The target is a ribosomal protein L7Ae/L30e/S12e/Gadd45 domain-containing protein from Yanshouia hominis.

Target sequence: MKGNLLGLLNICRKAGKLKLGFDPAAASLGRDAQLLLFTADVSPKTKARMLQKAEGLPVKALDLTETSDTVYHTIGKRVAVMAVTDKGLAERAAALHSTDAQAVQTDTTNG

Starting nanobody, numbered sequentially rather than by an antibody scheme: QVQLVESGGGLVQAGGSLRLSCAASGSTSGIFLYGWYRQAPGKQRELVATIIGDDVIDYADSVKGRFTISRDNAKNTVYLQMNSLKPEDTAVYYCRHLGLRGIDIETYWGQGTQVTVSS

Computed backbone of the complex, before any changes:
């Protein structure tokens, strides 16, 4: 149940549709990259670098709630940045993320 | 949509100071990176300073120790305090915001403010 998004990412990896790490993800930009993924512990500079490289390209991005350590234990490589390169799988990943984001969203605007 | 307006540029003597402001209007929900860039005549636009949130700050080597980037979240404004200005700092200075709206990557630029440092 928990880790449904990570399970989907493992399916992407087995299908050859998951780029693991900054450089492979960056190389897929402007080619077949559909969705960028950042782990919860990605450095802000690394995330900013990747998003700037993606500027103007038809690619989406999302923040995982899982850390690079959890990715290592599920996917087999310790990385903070990934890219899904299949449109259908990317859409499924975005849908799972949207459901999770809605469930976690709370009002935290007290000053 | 976010609209950025820079102000505070002008003519200043070498060794002087200026404070640039970048006021954001519109929805700034999802903005997480704030930056200042500059472009001198005939040169490429270059990074000057960035801040991510309130606490991850980086500077170009050429401005370290002289420039300070900061944010006032209540005013939706980003500042660049420029001290010990040199003629080499002469450029149009641009403000940049980067963020995510849902899963969409959005980047915003201001129209720029001129800084001229005379010797």

All structures and binding changes described here were predicted by computation, and none was measured.

## Mutant 1: Ile52Met

The starting nanobody served as the first reference. Its Ile52, in CDR2, lay against Pro44, Lys45 and Ala48 of a target helix and was swapped for methionine. The mutant's predicted affinity was lower than that of the reference.

Met52 traded target Lys45 for Lys47, and binder Arg96 gained packing against target Glu55. The compact, branched isoleucine probably fitted this helix surface better than a flexible chain.

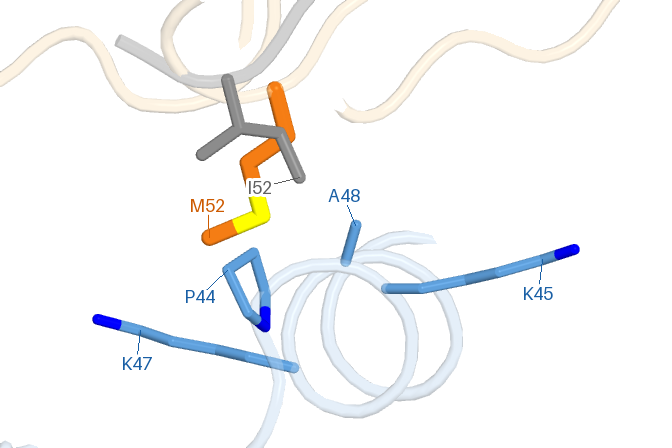
Ile52Met, with the old side chain in gray, the new one in orange, and target Pro44, Lys45, Lys47 and Ala48 in blue. In every panel, a dashed line is a polar contact in that particular model; the text counts only contacts that most of the models share.

## Mutant 2: Gly102Ile

Gly102, in the binder's CDR3, only grazed target Ala61. With isoleucine in its place, binding was expected to be severely compromised.

No reliable bound arrangement emerged. Glycine allows backbone angles that other residues resist, and the loop may have needed that freedom.

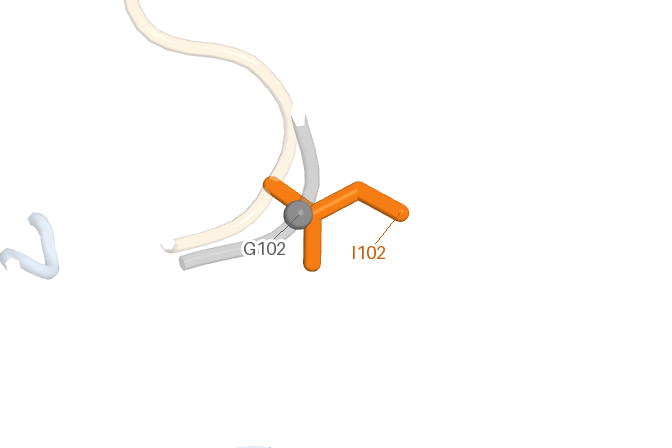
Gly102Ile, with no target residue near enough to be drawn.

## Mutant 3: Gly102Gln and Asp104Leu

The same glycine became glutamine, while binder Asp104, which formed a salt bridge with target Lys60, became leucine. This mutant showed reduced binding in the prediction.

Gln102 reached Ala103 and Gln105 near the target's C-terminus, and Leu104 rested against Lys60 with no charge to offer it. Either the lost ion pair or a stiffer loop could have been responsible.

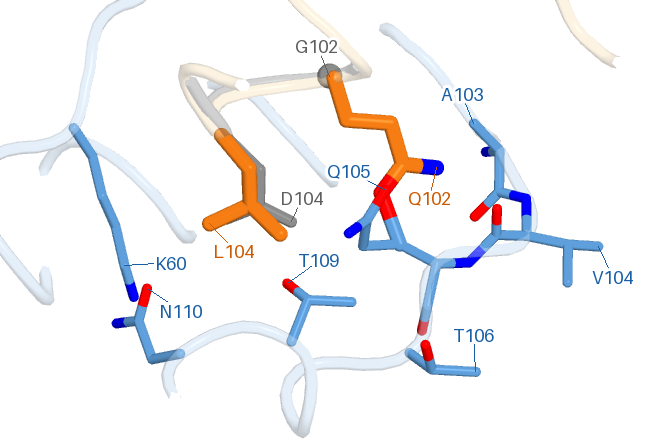
Gly102Gln and Asp104Leu near target Lys60, Ala103 and Gln105, with the old binder laid onto the new pose.

## Mutant 4: Asp104Asn

Binder Asp104, the partner of target Lys60, was swapped for its neutral counterpart, asparagine. Modelled engagement of the target persisted about unchanged, and the reference was kept.

A hydrogen bond to Lys60 replaced the salt bridge, suggesting that a polar partner was enough for this lysine.

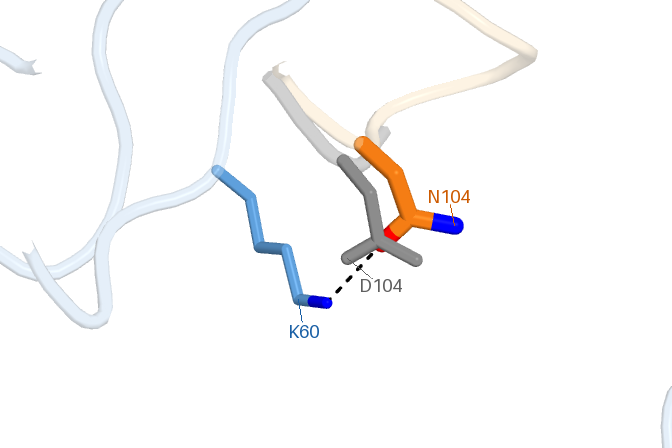
Asp104Asn beside target Lys60.

## Mutant 5: Ile52Arg and Leu98Phe

The binder was altered at Ile52, which touched target Pro44, Lys45 and Ala48, and at Leu98 in CDR3, which touched target Leu51 and Gln52. Its predicted grip was thereby loosened.

Arg52 lost Ala48, although Phe98 added target Glu55 and binder Asp54 met Pro44. A positive charge beside Lys45 may have been unfavorable, or the ring may have fitted poorly. Added contacts need not mean a better fit.

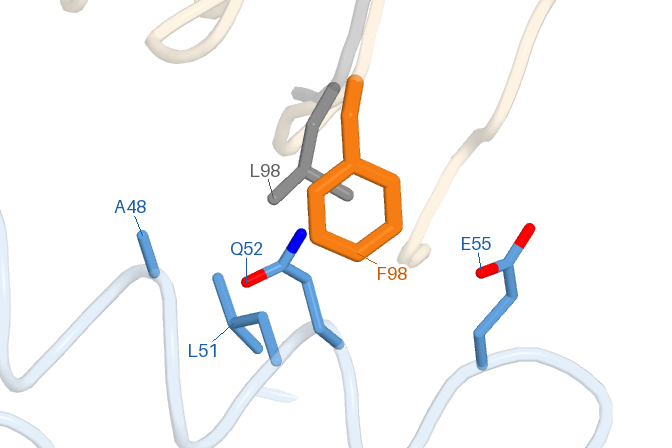
Leu98Phe among target Ala48, Leu51, Gln52 and Glu55.

## Mutant 6: Ile105Thr

Ile105 in CDR3 lay between target Leu51, on the helix, and Ala61, on a strand. When it became threonine, computed affinity fell far below that of the reference.

The complex could not be modelled with confidence. Threonine branches like isoleucine but is smaller and polar, so it probably filled this hydrophobic site poorly.

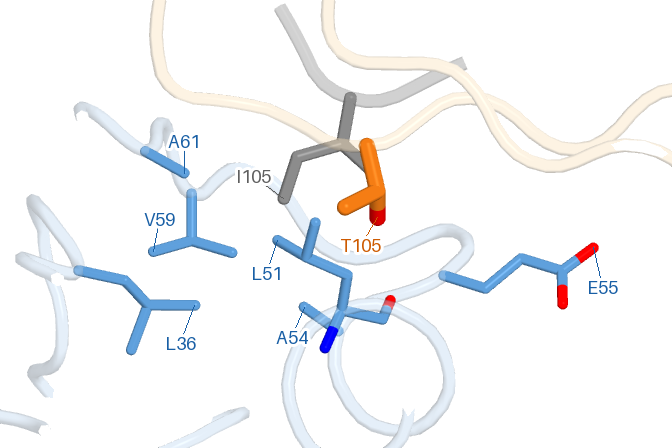
Ile105Thr laid onto the reference pose, near target Leu36, Leu51, Ala54, Val59 and Ala61.

## Mutant 7: Leu100Phe and Ile103Leu

Binder Leu100 and Ile103 both touched target Ala61. Ile103 also lay along target Lys60 and made a backbone-to-backbone hydrogen bond with Ala61. With phenylalanine at 100 and leucine at 103, binding was predicted to be badly compromised.

There was no dependable pose to inspect. The ring may have been too bulky, or leucine may have held the extended backbone less well than isoleucine.

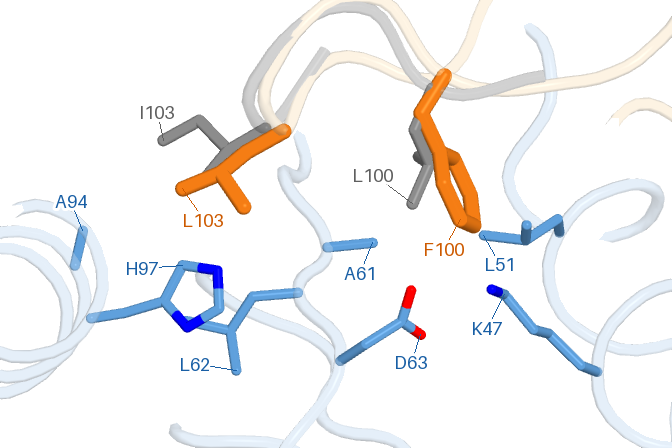
Leu100Phe and Ile103Leu laid onto the reference pose, near target Leu51, Ala61, Leu62, Ala94 and His97.

## Mutant 8: Leu33Met and Ile52Leu

Leu33 in CDR1, which touched target Ala48, became methionine, and binder Ile52, over target Pro44, Lys45 and Ala48, became leucine. The mutant showed weaker predicted binding.

The binder shifted, placing Met33 on target Gln52 and Leu52 on target Ala48, Arg49 and Gln52. Binder Leu98 left target Leu51 and picked up Glu55, which binder Thr107 no longer touched. These conservative swaps apparently sufficed to move the nanobody to a poorer seat on the helix.

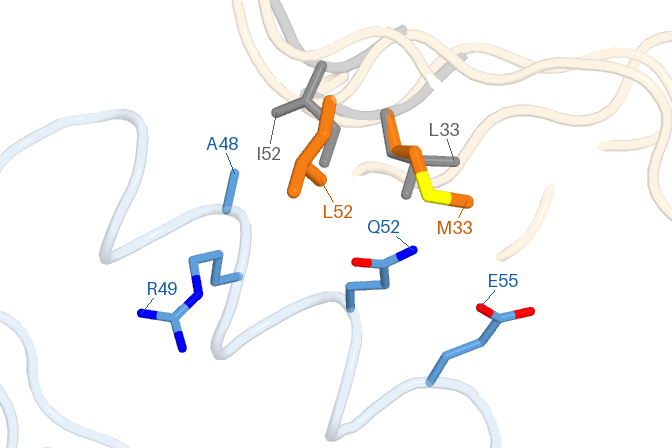
Leu33Met and Ile52Leu near target Ala48, Arg49, Gln52 and Glu55, with the old binder laid onto the new pose.

## Mutant 9: Ile105Phe

Binder Ile105, against target Leu51 and Ala61, was swapped for phenylalanine. Predicted engagement of the target waned sharply.

The binder's placement became uncertain. Since phenylalanine is also hydrophobic, the site seemed to select for size and shape as well.

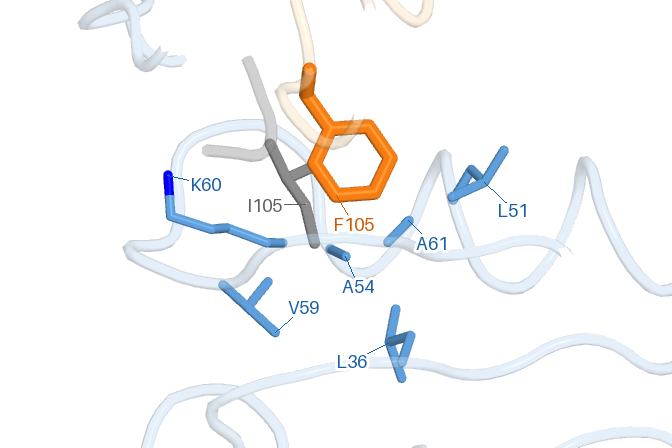
Ile105Phe among target Leu36, Leu51, Ala54, Val59 and Ala61.

## Mutant 10: Leu33Gln

The binder received glutamine in place of Leu33, which had covered target Ala48. Its modelled grip slackened.

Gln33 lay against target Gln52 instead. Alanine's methyl group offers an amide no hydrogen bond, and both replacements for Leu33 gave up this small nonpolar contact, which may explain the cost.

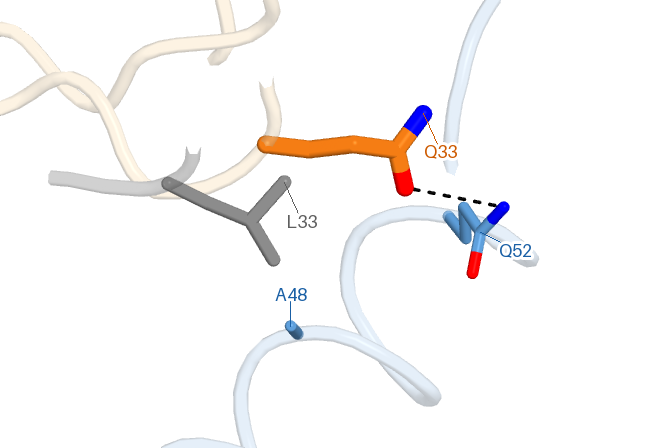
Leu33Gln beside target Ala48 and Gln52.

## Mutant 11: Phe32Tyr

Phe32 in CDR1 leaned on target Lys47 and Leu51, and the swap to tyrosine added a hydroxyl. Compared with the reference, the mutant's predicted affinity was lower.

Tyr32 kept both contacts, added target Ala48 and formed a hydrogen bond with Lys47, so the contacts did not explain the loss. Stripping water from the hydroxyl may have cost more than the bond returned.

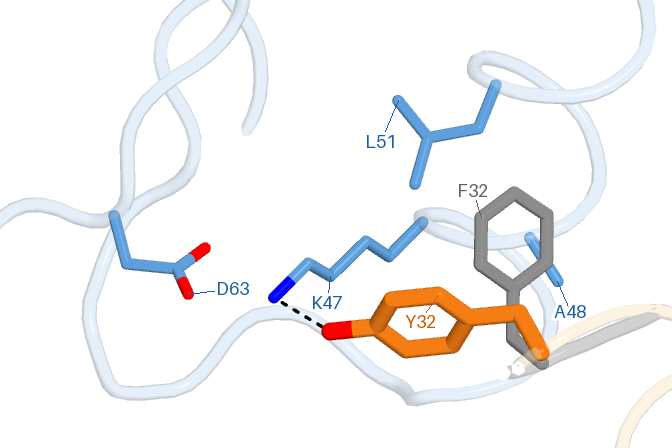
Phe32Tyr near target Lys47, Ala48, Leu51 and Asp63, with the old binder laid onto the new pose.

## Mutant 12: Ile52Gly and Leu100Trp

Binder Ile52, on target Pro44, Lys45 and Ala48, was cut back to glycine, and binder Leu100, on target Ala61, grew to tryptophan. The prediction was that binding would suffer greatly.

No trustworthy complex was obtained. Lost packing on the helix and crowding near the strand were both plausible causes.

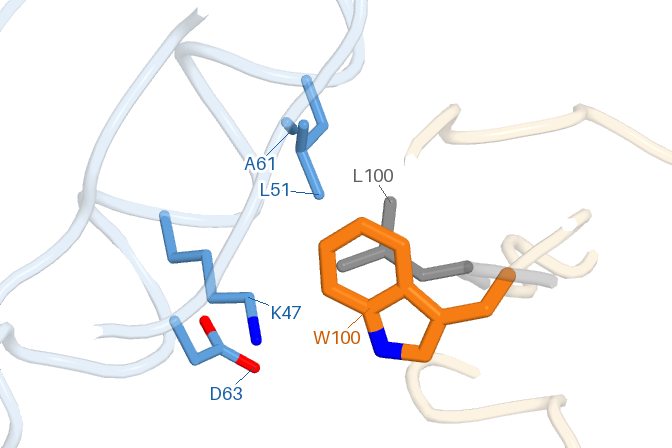
Leu100Trp laid onto the reference pose, near target Lys47, Leu51, Ala61 and Asp63.

## Mutant 13: Val56Phe and Gly102Ser

Val56 in CDR2, which had no consistent target contact, became phenylalanine, and binder Gly102, at the edge of target Ala61, became serine. The mutant showed reduced computed binding.

Phe56 reached target Pro44, while Ser102 still only brushed Ala61. Every mutant lacking Gly102 fared worse, which fitted a backbone role for glycine, although Phe56 could have shared the blame here.

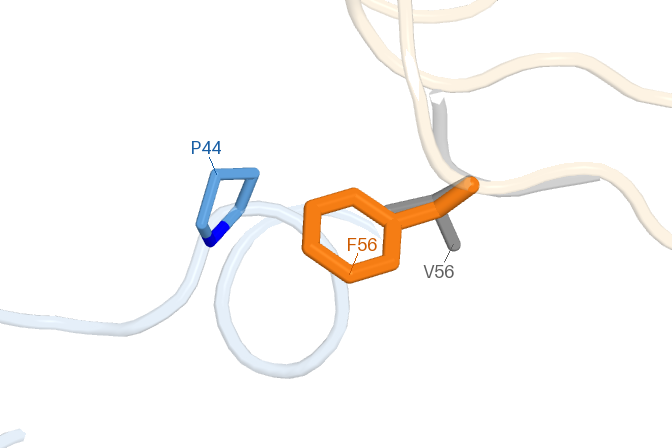
Val56Phe beside target Pro44, with the old binder laid onto the new pose.

## Mutant 14: Ile105Met

Methionine replaced binder Ile105 between target Leu51 and Ala61. Modelled engagement of the target dropped steeply.

The prediction did not settle on a credible pose. Methionine is nonpolar and close to isoleucine in volume, which pointed to the branched shape as the missing feature.

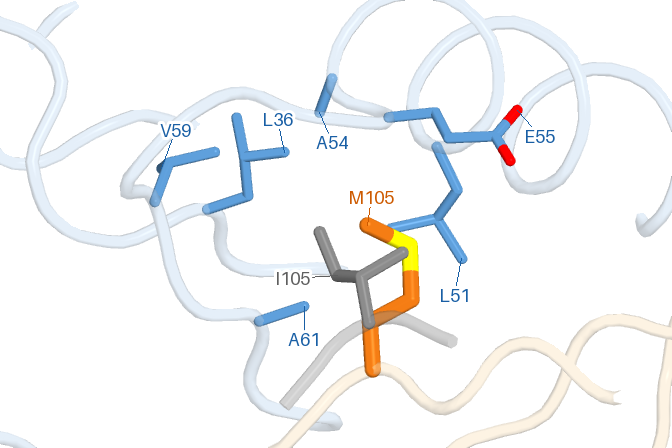
Ile105Met among target Leu36, Leu51, Ala54, Val59 and Ala61.

## Mutant 15: Leu100Phe

The binder was altered by Leu100Phe alone, at its contact with target Ala61. Its predicted grip was greatly loosened.

Again the bound position was unresolved. This swap was enough to account for the result of mutant 7, leaving the effect of Ile103Leu unknown. A rigid ring probably did not fit here.

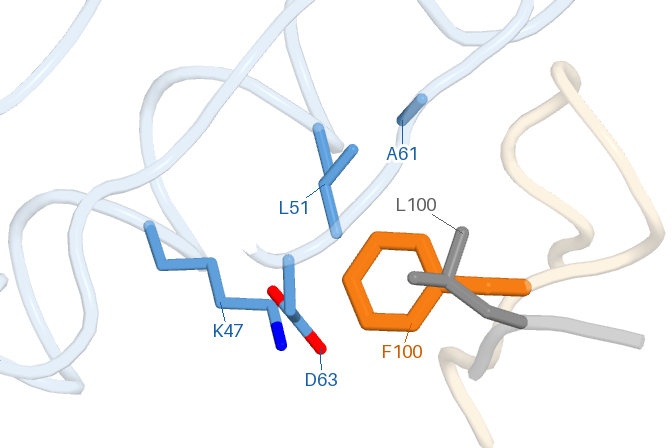
Leu100Phe laid onto the reference pose, near target Lys47, Leu51, Ala61 and Asp63.

## Mutant 16: Tyr34Lys

Tyr34 in CDR1 made no lasting contact with the target and was swapped for lysine. Predicted affinity was higher than that of the reference, so this mutant became the new reference.

Lys34 made no lasting contact either, leaving the gain unexplained. An indirect effect on the neighboring binding loops was one possibility.

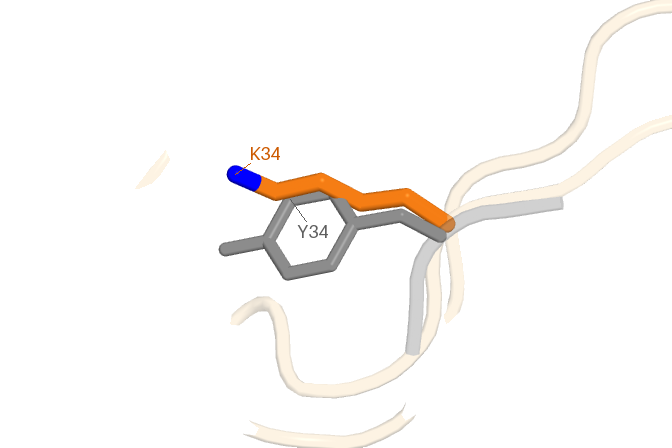
Tyr34Lys, with no target residue near enough to be drawn.

## Mutant 17: Asp54Glu and Ile105Leu

In the Lys34 reference, Asp54 in CDR2 had no regular target partner, while binder Ile105 touched target Leu51, Val59 and Ala61. With glutamate at 54 and leucine at 105, binding was expected to be heavily impaired.

No convincing pose was found. Leucine branches one carbon farther from the backbone than isoleucine, and the other swaps at 105 made it the likelier cause, though Glu54 was not tested separately.

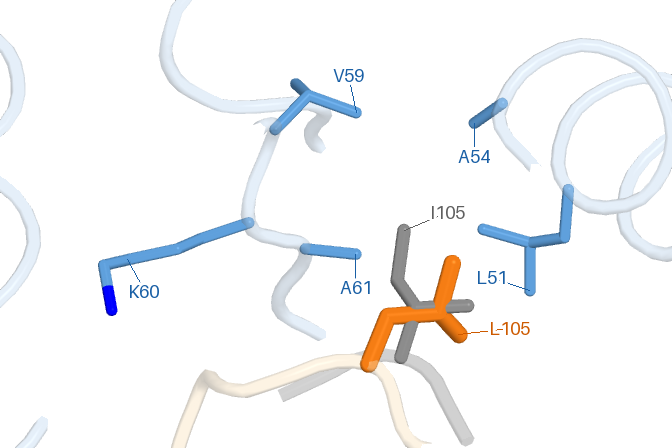
Ile105Leu among target Leu51, Ala54, Val59, Lys60 and Ala61.

## Mutant 18: Leu100Met and Thr107Ser

In CDR3, Leu100, now touching target Leu51 and Ala61, became methionine, and Thr107, against target Glu55, became serine. The mutant showed improved predicted binding, and both swaps joined Lys34 in the reference.

Met100 kept leucine's contacts and extended to target Leu62, while Ser107 stayed against Glu55 and added a hydrogen bond to it. Binder Phe32 traded target Leu51 for Pro44, and binder Ile105 lost target Val59. A slender, flexible chain may have followed the strand where rings could not, but the new hydrogen bond could equally have supplied the gain.

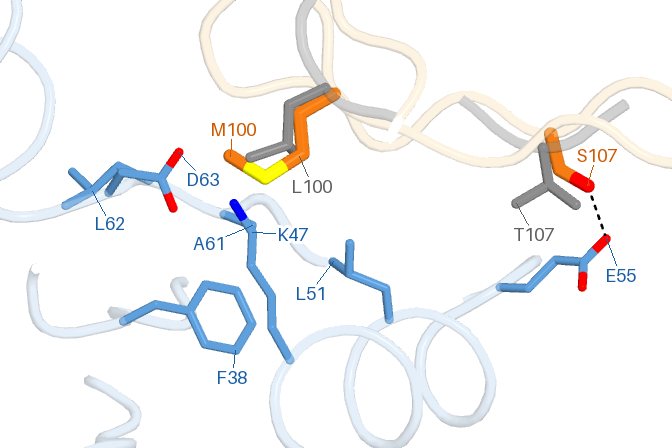
Leu100Met and Thr107Ser with target Phe38, Leu51, Glu55, Ala61, Leu62 and Asp63.

## Mutant 19: Phe32Ile and Glu106Ala

Binder Phe32, by now resting on target Pro44, Lys47 and Ala48, became isoleucine. Glu106 in CDR3, with no stable target contact, became alanine. Predicted engagement of the target intensified, and both swaps were kept.

Ile32 touched the same residues as phenylalanine had. Binder Leu33 regained Ala48, and Met100 reached target Phe38 and Asp63. Meanwhile binder Val56 left Pro44, binder Asp58 lost its salt bridge to target Lys45, and binder Arg96 lost its hydrogen bond to target Gln52. The smaller residue at 32 may have let the loops settle closer, or removing the charge at 106 may have helped CDR3. The two effects were not separated.

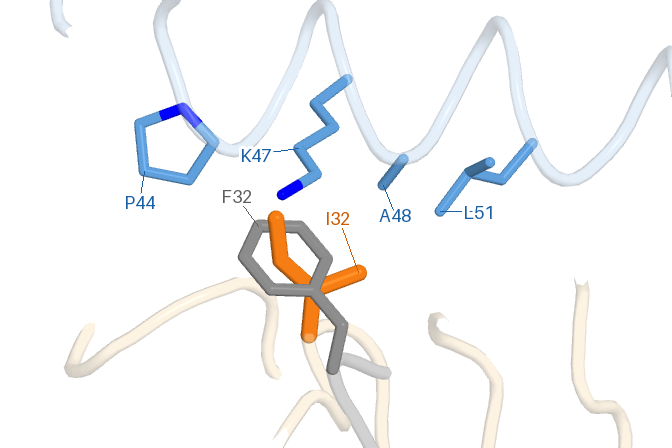
Phe32Ile among target Pro44, Lys47, Ala48 and Leu51.

## The resulting design and the target's preferences

Mutant 19 was the best design overall, carrying Phe32Ile, Tyr34Lys, Leu100Met, Glu106Ala and Thr107Ser. Its predicted binding was far better than that of the starting nanobody, and its interface was modelled with confidence.

Final sequence: QVQLVESGGGLVQAGGSLRLSCAASGSTSGIILKGWYRQAPGKQRELVATIIGDDVIDYADSVKGRFTISRDNAKNTVYLQMNSLKPEDTAVYYCRHLGMRGIDIASYWGQGTQVTVSS

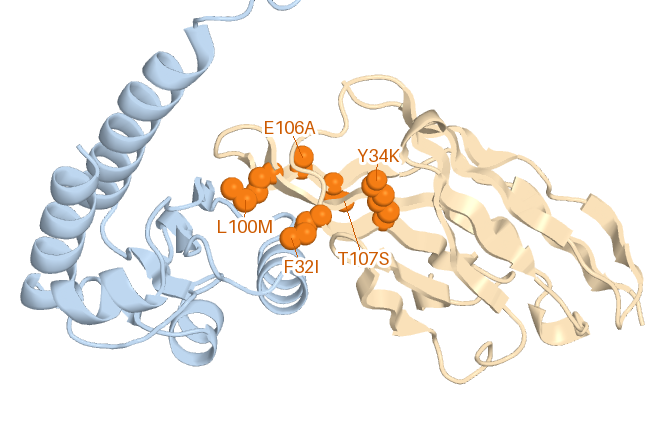
The final complex, with the target in pale blue, the binder in pale orange and the side chains that differ from the start as orange spheres.

The predictions favored closely fitted aliphatic side chains over the target helix from Pro44 to Ala54 and the adjacent strand from Lys60 to Asp63. Binder Ile32, Leu33 and Ile52 surrounded target Ala48, while binder Leu98 covered target Leu51 and Gln52. In CDR3, flexible Met100 spanned helix and strand, Ile103 paired its backbone with target Ala61, and position 105, finally against target Leu51 and Ala54, appeared to need isoleucine's particular shape.

The favored design also gave two target charges suitable partners. Glu55 was met by binder Arg96 and Ser107, and Lys60 by binder Asp104, where asparagine served about as well. Binder Lys34 was favored without a steady contact, whereas Ile32, Met100, Ala106 and Ser107 were supported only as members of paired swaps.

The predictions argued most strongly against replacing binder Ile105, putting an aromatic ring at 100 or putting isoleucine at 102. They also disfavored tyrosine at 32 and every other mutant that gave up Gly102, Leu33 or Ile52, even when it made new contacts.